# Side-Chain Requirements of a Minibinder for an AraC-Family Regulator

The target was an AraC-family transcriptional regulator from Prevotellaceae, possibly a single domain of the protein.

Target sequence: MATGKYQITELKKCTADYRNILGDERKDELHDRIMEIIVDDKKYRDKDYTASKLAADLGTNCRYISAVMTERFHTNFNGLMNKHRIDEAKTLLAEEEYRDKSISEIGEMVGFGTRQAFYASFYRFLNTTPREFRVKHLGPKKRKRYSKKA

Starting minibinder sequence: GEEDEEDEEDEEYEKIWQKAWKLFQEFVKENKDEFELLFKELAAENFEDRKDRERARERIFEEAFYREFLKFFRILFKEEMKERKEKEEEED

Structure prediction before any mutation:
């Protein structure tokens, strides 16, 4: 009774081995390749780069990309793209070298298609506007020095 | 001079953005139950498993919140620009 019909250990071993090996290693590989394309190759700067193009570049499908985004990045494709766009925008807005670039120009440089999208994403991640962020880090713009001609 | 004109346009955009944000937060506060119902419906449509709904809930809320804010901002921005044009025409 307890010996001849007991198969639960056999079923558990088979199921556990398959899921542990195939799922996690594959997802980790795709995670690393996604980071390479989006971050290292700076595809976040491309306003026309889509999840479908990422799937094609990786030889996979959008469903699998979506699963990896959720399980490894804890976001969706657009959230990942915008995170890296905002990370670079923070750097540019805090640099004196870029002080004379308009807010719209900074947004375009990092991959946003509109000022509205840039403002919304920046506010979402940092709870402030890009203009306020720059003023806090660099101060207000310097006035021109033309007083000696007066 | 010319650089100062672009800064003035950015400053104007900034003022409208901040106004819209304040007004939208007041609107959400006044319509709390409608927004909660909206978020429950969105979570149910996207996830059938309760556990998945709870894990995705904050992300879904945040995305829906900013999507609705952008709709609100577009309306307010058009109204503010229309009022600006009307004032300029009245002042000659």
């Amino acid at each position: 009774m307890a010996t001849g019909k007991y198969q639960i250990t056999e079923l558990k071993k088979c199921t556990a081995d398959y899921r542990n090996i195939l799922g996690d290693e594959r997802k980790d590989e795709l995670h690393d390749r996604i980071m390479e394309i989006i971050v290292d190759d700076k595809k976040y700067r491309d306003k026309d780069y889509t999840a479908s193009k990422l799937a094609a570049d990786l030889g996979t499908n959008c469903r699998y990309i979506s699963a990896v985004m959720t399980e490894r990045f804890h976001t969706n494709f657009n959230g990942l793209m915008n995170k890296h766009r905002i990370d670079e925008a923070k750097t540019l807005l805090a640099e004196e070298e870029y002080r004379d670039k308009s807010i719209s120009e900074i947004g375009e440089m990092v991959g946003f298609g509109t000022r509205q999208a840039f403002y919304a994403s920046f506010y979402r991640f940092l709870n402030t506007t890009p203009r306020e962020f720059r003023v806090k880090h660099l101060g207000p713009k310097k006035r021109k020095r033309y007083s000696k001609k007066a | 001079g010319e650089e100062d004109e672009e800064d003035e346009e950015d400053e104007e955009y900034e003022k409208i953005w901040q106004k819209a944000w304040k007004l939208f937060q007041e609107f959400v506060k006044e319509n709390k139950d409608e927004f909660e119902l909206l978020f429950k419906e969105l979570a149910a449509e996207n996830f059938e498993d309760r556990k998945d709904r709870e894990r995705a809930r904050e992300r879904i809320f945040e995305e829906a919140f900013y999507r609705e804010f952008l709709k609100f901002f577009r309306i307010l921005f058009k109204e503010e620009m229309k009022e600006r044009k009307e004032k300029e025409e009245e002042e000659d």

All structures and mutation effects described here came from model predictions, and none was measured.

## 1. L70F

L70, on the binder's third helix, lay against Q116 and A120 of the target. Replacing it with phenylalanine was predicted to weaken binding, and the starting design remained the running best.

The model could not place this variant on the target with confidence, so the new ring had no reliable contacts to examine. Alanine's short side chain lets a partner approach closely, and the space beside A120 may have accommodated a leucine but not a larger, rigid ring.

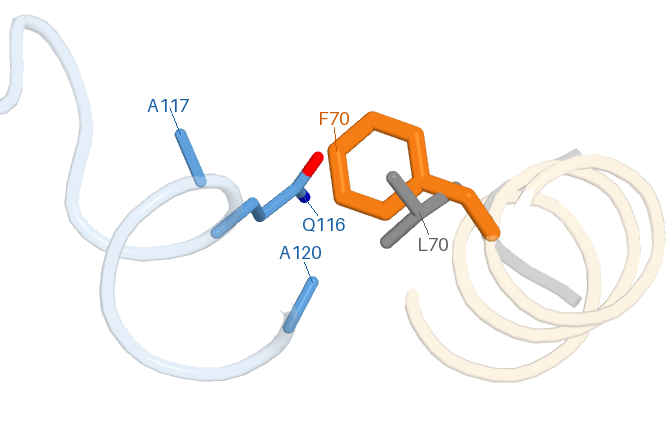
L70F near Q116, A117 and A120, with the old side chain in gray, the new one in orange and target residues in blue. The close-ups each come from a single predicted structure, whose polar contacts are dashed; some don't hold up in repeat predictions, and the text doesn't count them.

## 2. W21R

On the binder's first helix, W21 rested against the target's Y123 and formed a hydrogen bond with it. Computed binding went down when arginine took its place, and the mutation was discarded.

R21 preserved both kinds of contact with Y123. The binder also shifted, bringing its F24 and F27 against the target's Y6 and its F35 against I8. The contacts alone therefore did not explain the decline, although a flexible, charged side chain may have covered the tyrosine less well than the broad indole ring.

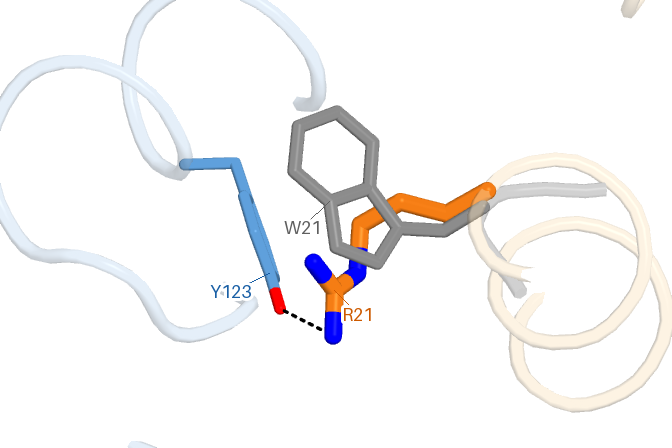
W21R beside the target's Y123, with the old binder overlaid on the new pose.

## 3. Y13F

Y13, also in the first helix, touched the target's R115 and Y119. The variant with phenylalanine here was more likely to bind, by the model, and became the running best.

F13 kept both neighbours and reached Q116 as well, while a change in pose brought the binder's W17 against the target's Y123. The tyrosine hydroxyl had shown no hydrogen bond to the target. Removing it plausibly spared the cost of burying an unpaired polar group while preserving the aromatic surface.

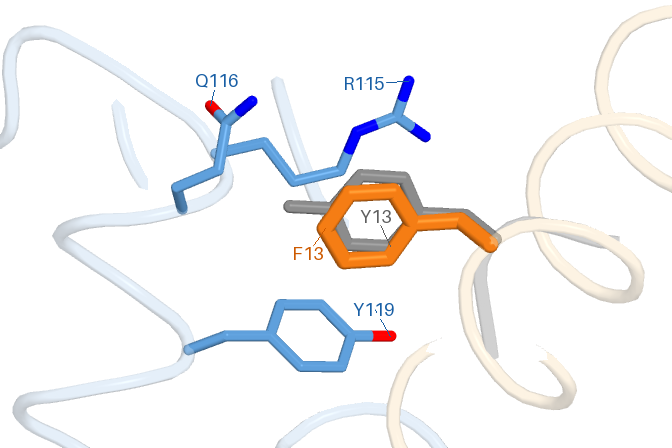
Y13F among target residues R115, Q116 and Y119, with the old binder overlaid on the new pose.

## 4. Q18L

The binder's Q18, further along the first helix, was hydrogen-bonded to the target's E132. Leucine at this position was predicted to destabilize the complex and was not retained.

L18 leaned on the target's T129 instead, and the binder's E14 gained a salt bridge to R131. A glutamine amide can donate a hydrogen bond to a carboxylate, whereas leucine cannot. The new contacts apparently did not compensate for leaving E132 without that partner.

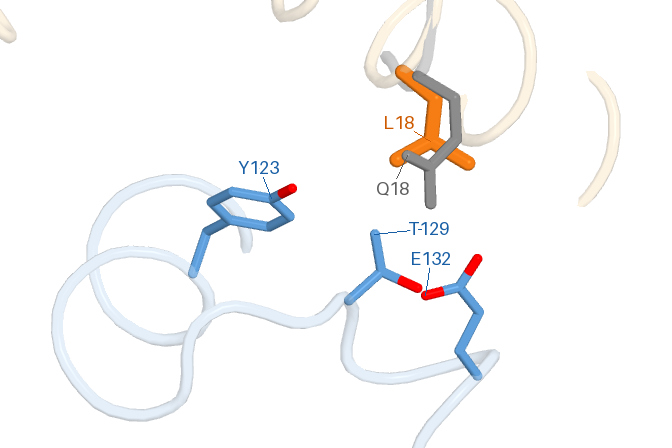
Q18L with target residues Y123, T129 and E132.

## 5. L42M

L42 sat in the binder's second helix and, at this stage, had no consistent contact with the target. Mutation to methionine left computed binding essentially unchanged, so the Y13F design stayed the running best.

M42 did not engage the target either. Elsewhere, the binder's E3 came close to the similarly charged D100 of the target, without evident cost. Exchanging one hydrophobic side chain for another of similar size probably mattered little in this pose.

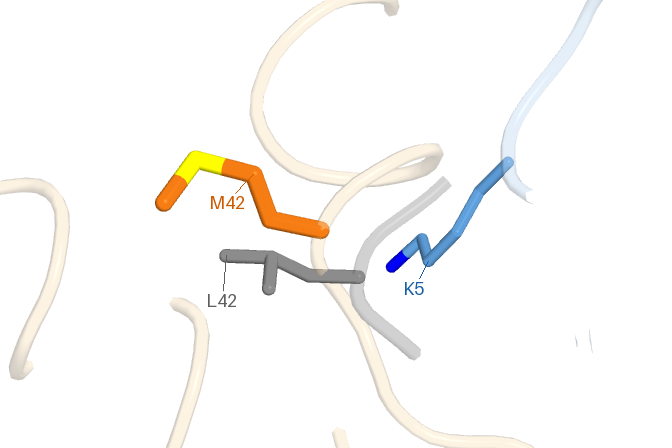
L42M and the target's K5, with the old binder overlaid on the new pose.

## 6. R59E

R59, in the binder's third helix, lay against the target's T75. Reversing its charge with glutamate was predicted neither to strengthen nor to weaken binding appreciably, and arginine was kept.

E59 still touched T75, added a hydrogen bond to it and formed a salt bridge with the target's R124. These interactions looked favourable, and the contacts did not reveal why they brought no gain.

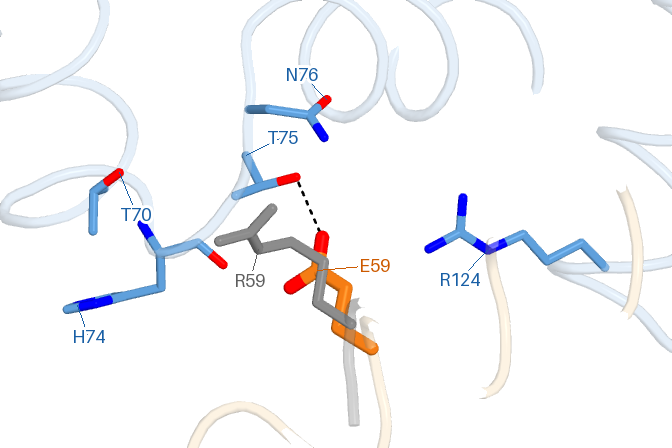
R59E with target residues T70, H74, T75, N76 and R124.

## 7. W17F

In the running best, W17 of the first helix contacted the target's Y119, A120 and Y123. Computed binding went up with phenylalanine in its place, making Y13F+W17F the new running best.

F17 stayed against both tyrosines but exchanged A120 for T129. The pose changed too: the binder's L38 met the target's L11, and its A56 met T70 and H74, while the hydrogen bond from its E63 to N76 was lost. The smaller ring may have fitted the tyrosines better and let distant parts of the binder settle onto the target.

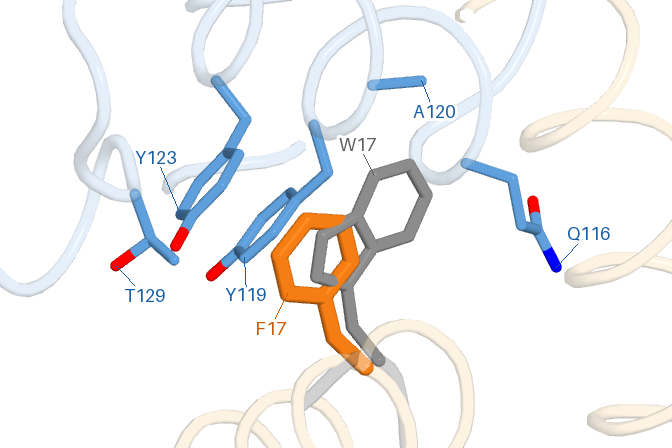
W17F among target residues Q116, Y119, A120, Y123 and T129.

## 8. E14W

The binder's E14, in the first helix, formed hydrogen bonds with the target's Y119 and T129 and lay against T129 and R131. It was also near the negative charge of E132. Tryptophan here was predicted to weaken binding greatly, and the mutation was rejected.

W14 touched Y119, Y123 and T129 but made neither hydrogen bond, although the binder's D10 picked up one to Y119. The binder's F17 moved from T129 to A120, its E11 lost a salt bridge to R131, and its A56 left T70. The carboxylate's pairing with the target hydroxyls probably outweighed any repulsion from E132, and the bulky indole may also have crowded F17.

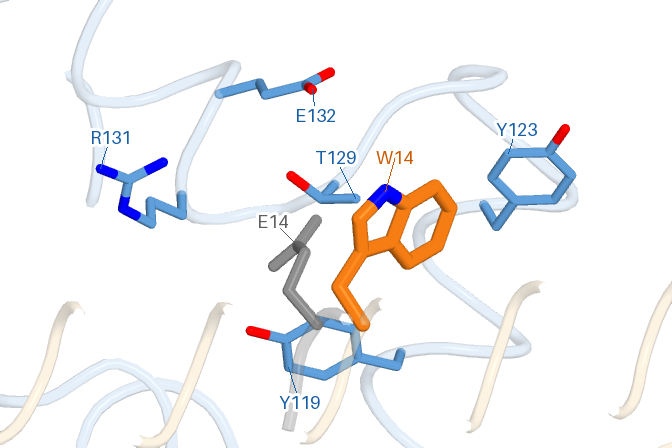
E14W with target residues Y119, Y123, T129, R131 and E132.

## 9. F17L

F17 lay against the target's Y119, Y123 and T129. With leucine substituted, the design was far less likely to bind, by the model, so phenylalanine stayed.

L17 reached the tyrosines but not T129. The binder's E14 lost its hydrogen bond to Y119 while gaining a salt bridge to R131, and third-helix contacts around the target's R124 were rearranged. Since phenylalanine had outperformed both tryptophan and leucine, the site seemed to prefer a flat aromatic side chain of intermediate size. Hydrophobicity alone was apparently insufficient.

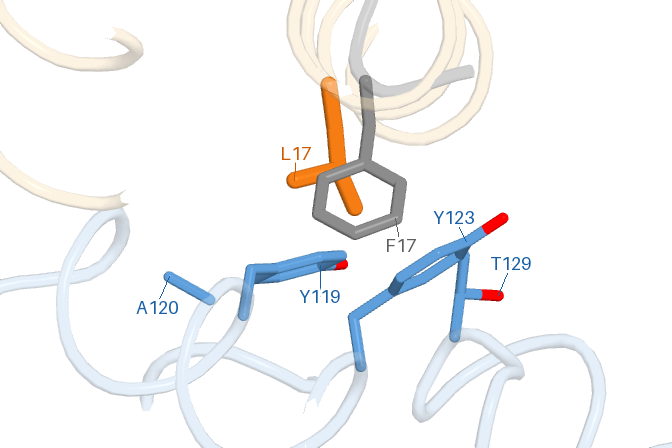
F17L with target residues Y119, A120, Y123 and T129.

## 10. G1S

G1, at the binder's N-terminus, had no persistent contact with the target. Serine made no appreciable difference to computed binding and was not carried forward.

S1 likewise found no steady partner. A small change at a loose chain end presumably had little means of influencing the interface.

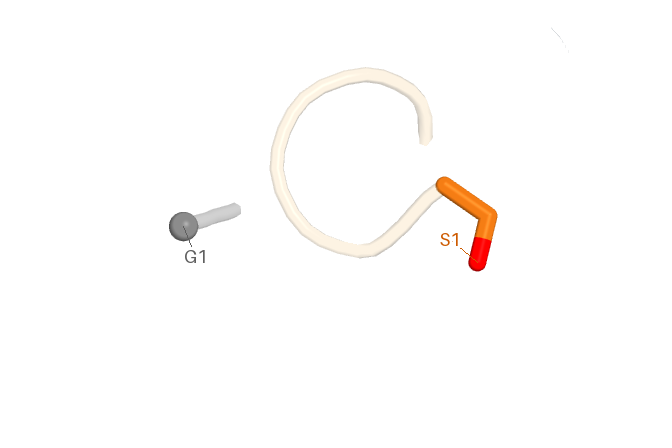
G1S, with the old binder overlaid on the new pose and no target residue near enough to be drawn.

## 11. R67K

R67, on the binder's third helix, only grazed the target's N78. The lysine variant was about as likely to bind, by the model, as the running best, which was left in place.

K67 made no lasting contact with the target. The mutation conserved the positive charge, and the marginal contact it removed had probably contributed little.

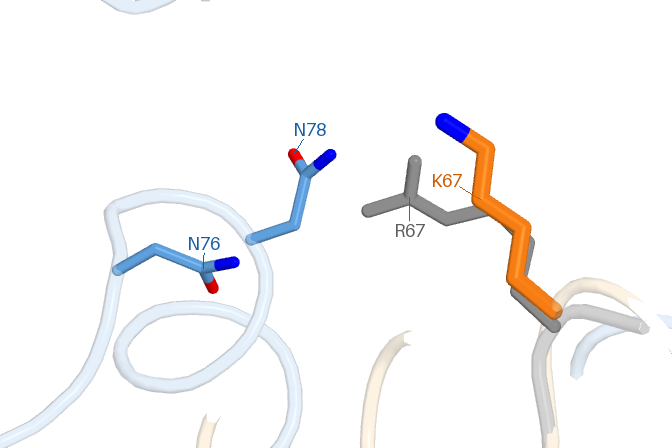
R67K near target residues N76 and N78.

## 12. F72N

The binder's F72, in the third helix, rested on T3 and Y6 near the target's N-terminus. Asparagine at this position was predicted to destabilize the complex severely and was not adopted.

N72 kept contact with Y6 and hydrogen-bonded to the backbone of Q7, but lost T3. As the pose shifted, the binder's F24 left Y6, its A56 left T70, and its E14 lost the hydrogen bond to Y119, although some new contacts formed at I103 and A120. A large nonpolar ring probably helped hold the target's N-terminal loop in a way that a small amide could not.

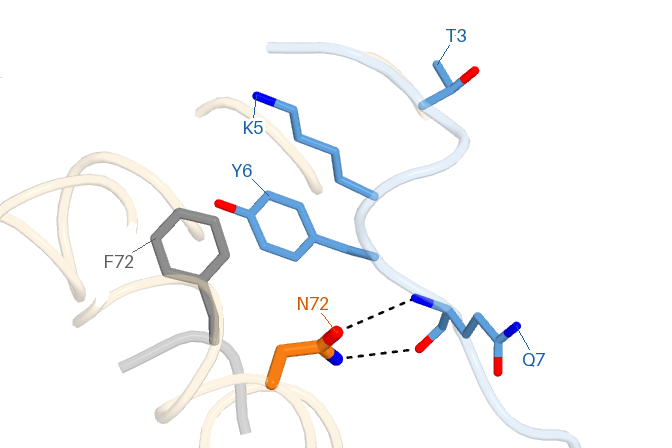
F72N with target residues T3, K5, Y6 and Q7.

## 13. E68L

E68 of the third helix faced the same target loop. It formed hydrogen bonds with Y6 and with both the side chain and backbone of T9, and it lay against I8 and T9. Computed binding fell sharply on mutation to leucine, and glutamate was retained.

No dependable arrangement of the complex emerged for this variant. Leucine's side chain cannot accept hydrogen bonds, so the likely cause was the loss of a polar anchor for the loop.

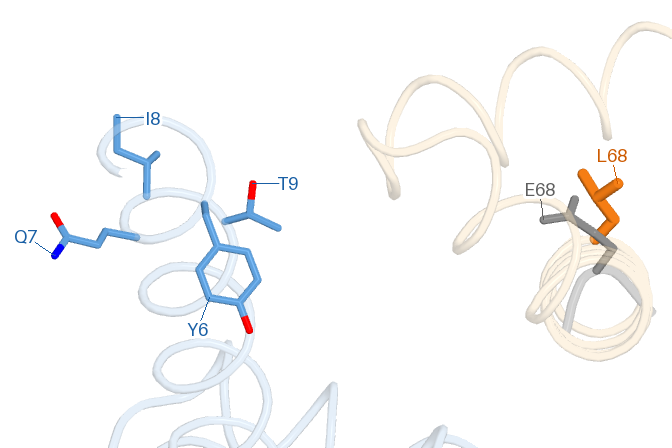
E68L with target residues Y6, Q7, I8 and T9.

## 14. D4V

D4, near the start of the binder's first helix, contacted R143 in the target's C-terminal tail and formed a salt bridge with it. With valine, the predicted stability of the complex was much the same, and the running best did not change.

V4 lost the salt bridge and merely brushed the target's R145. An exposed ion pair with a probably mobile tail may have been worth little, since water competes well for both charges.

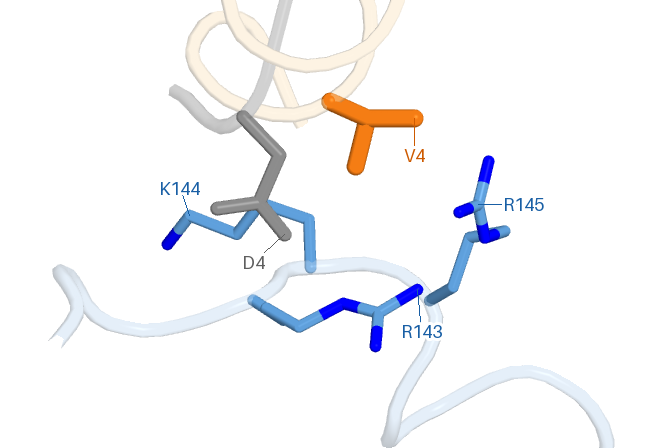
D4V near target residues R143, K144 and R145.

## 15. R59E

The charge reversal at position 59 was next made in the Y13F+W17F background. Here the binder's R59 touched the target's H74, and its backbone was hydrogen-bonded to R124. This time the mutation was predicted to strengthen binding, and it was carried forward.

E59 kept the backbone hydrogen bond, moved from H74 to T75 and added a salt bridge to R124. The binder's E63 gave up its close packing against R124 and touched G79. An acid plausibly suited R124 better than another arginine did. However, the same salt bridge had formed without benefit in variant 6, so its value may have depended on the pose that accompanied W17F.

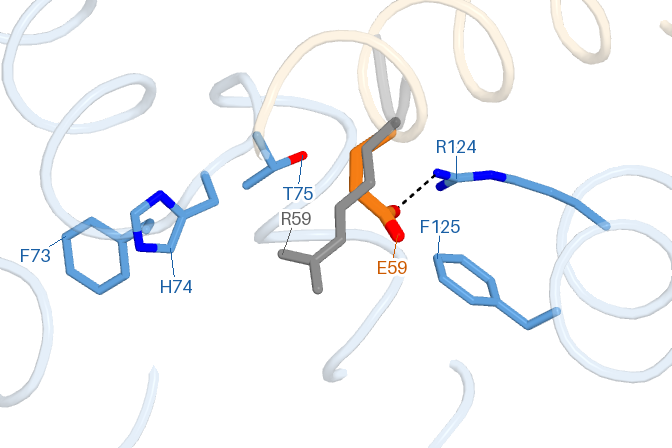
R59E with target residues F73, H74, T75, R124 and F125.

## The final design and the target's preferences

The best design overall was Y13F+W17F+R59E. It was far more likely to bind, by the model, than the starting design, and its interface was predicted with confidence.

Final sequence: GEEDEEDEEDEEFEKIFQKAWKLFQEFVKENKDEFELLFKELAAENFEDRKDRERAREEIFEEAFYREFLKFFRILFKEEMKERKEKEEEED

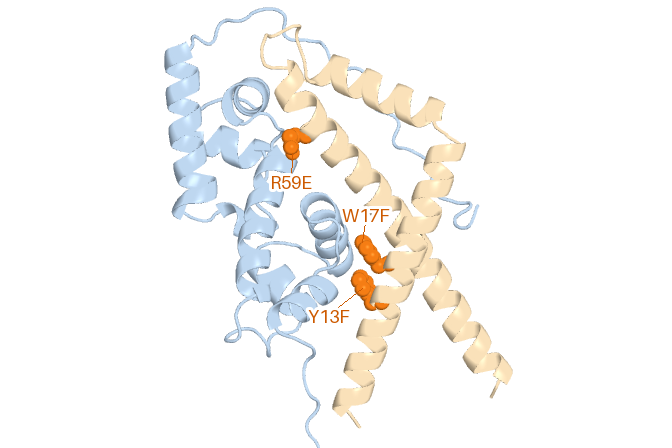
The final complex, with the target in pale blue, the binder in pale orange and the side chains that differ from the start as orange spheres.

Along the target helix bearing R115, Q116, Y119, A120 and Y123, the predictions favoured closely fitted nonpolar side chains. These were phenylalanine at binder positions 13 and 17, tryptophan over arginine at 21, and leucine over phenylalanine at 70. Beside this patch they favoured polar partners, with E14 for the hydroxyls of the target's Y119 and T129, and Q18 over leucine near E132. Glutamate at 59 suited the target's R124 once F17 was present.

The target's N-terminal loop offered a second anchor, where the model preferred the binder's F72 against T3 and Y6 and its E68 hydrogen-bonded to Y6 and T9. The binder's F24, F27, F35 and L38 also lined this loop, although they were never mutated. The substitutions tried at positions 1, 4, 42 and 67 had little effect.

The predictions argued against replacing the hydrogen-bonding residues at 14, 18 and 68 with hydrophobic ones, giving up the aromatic rings at 17, 21 and 72, or placing oversized rings at 17 and 70.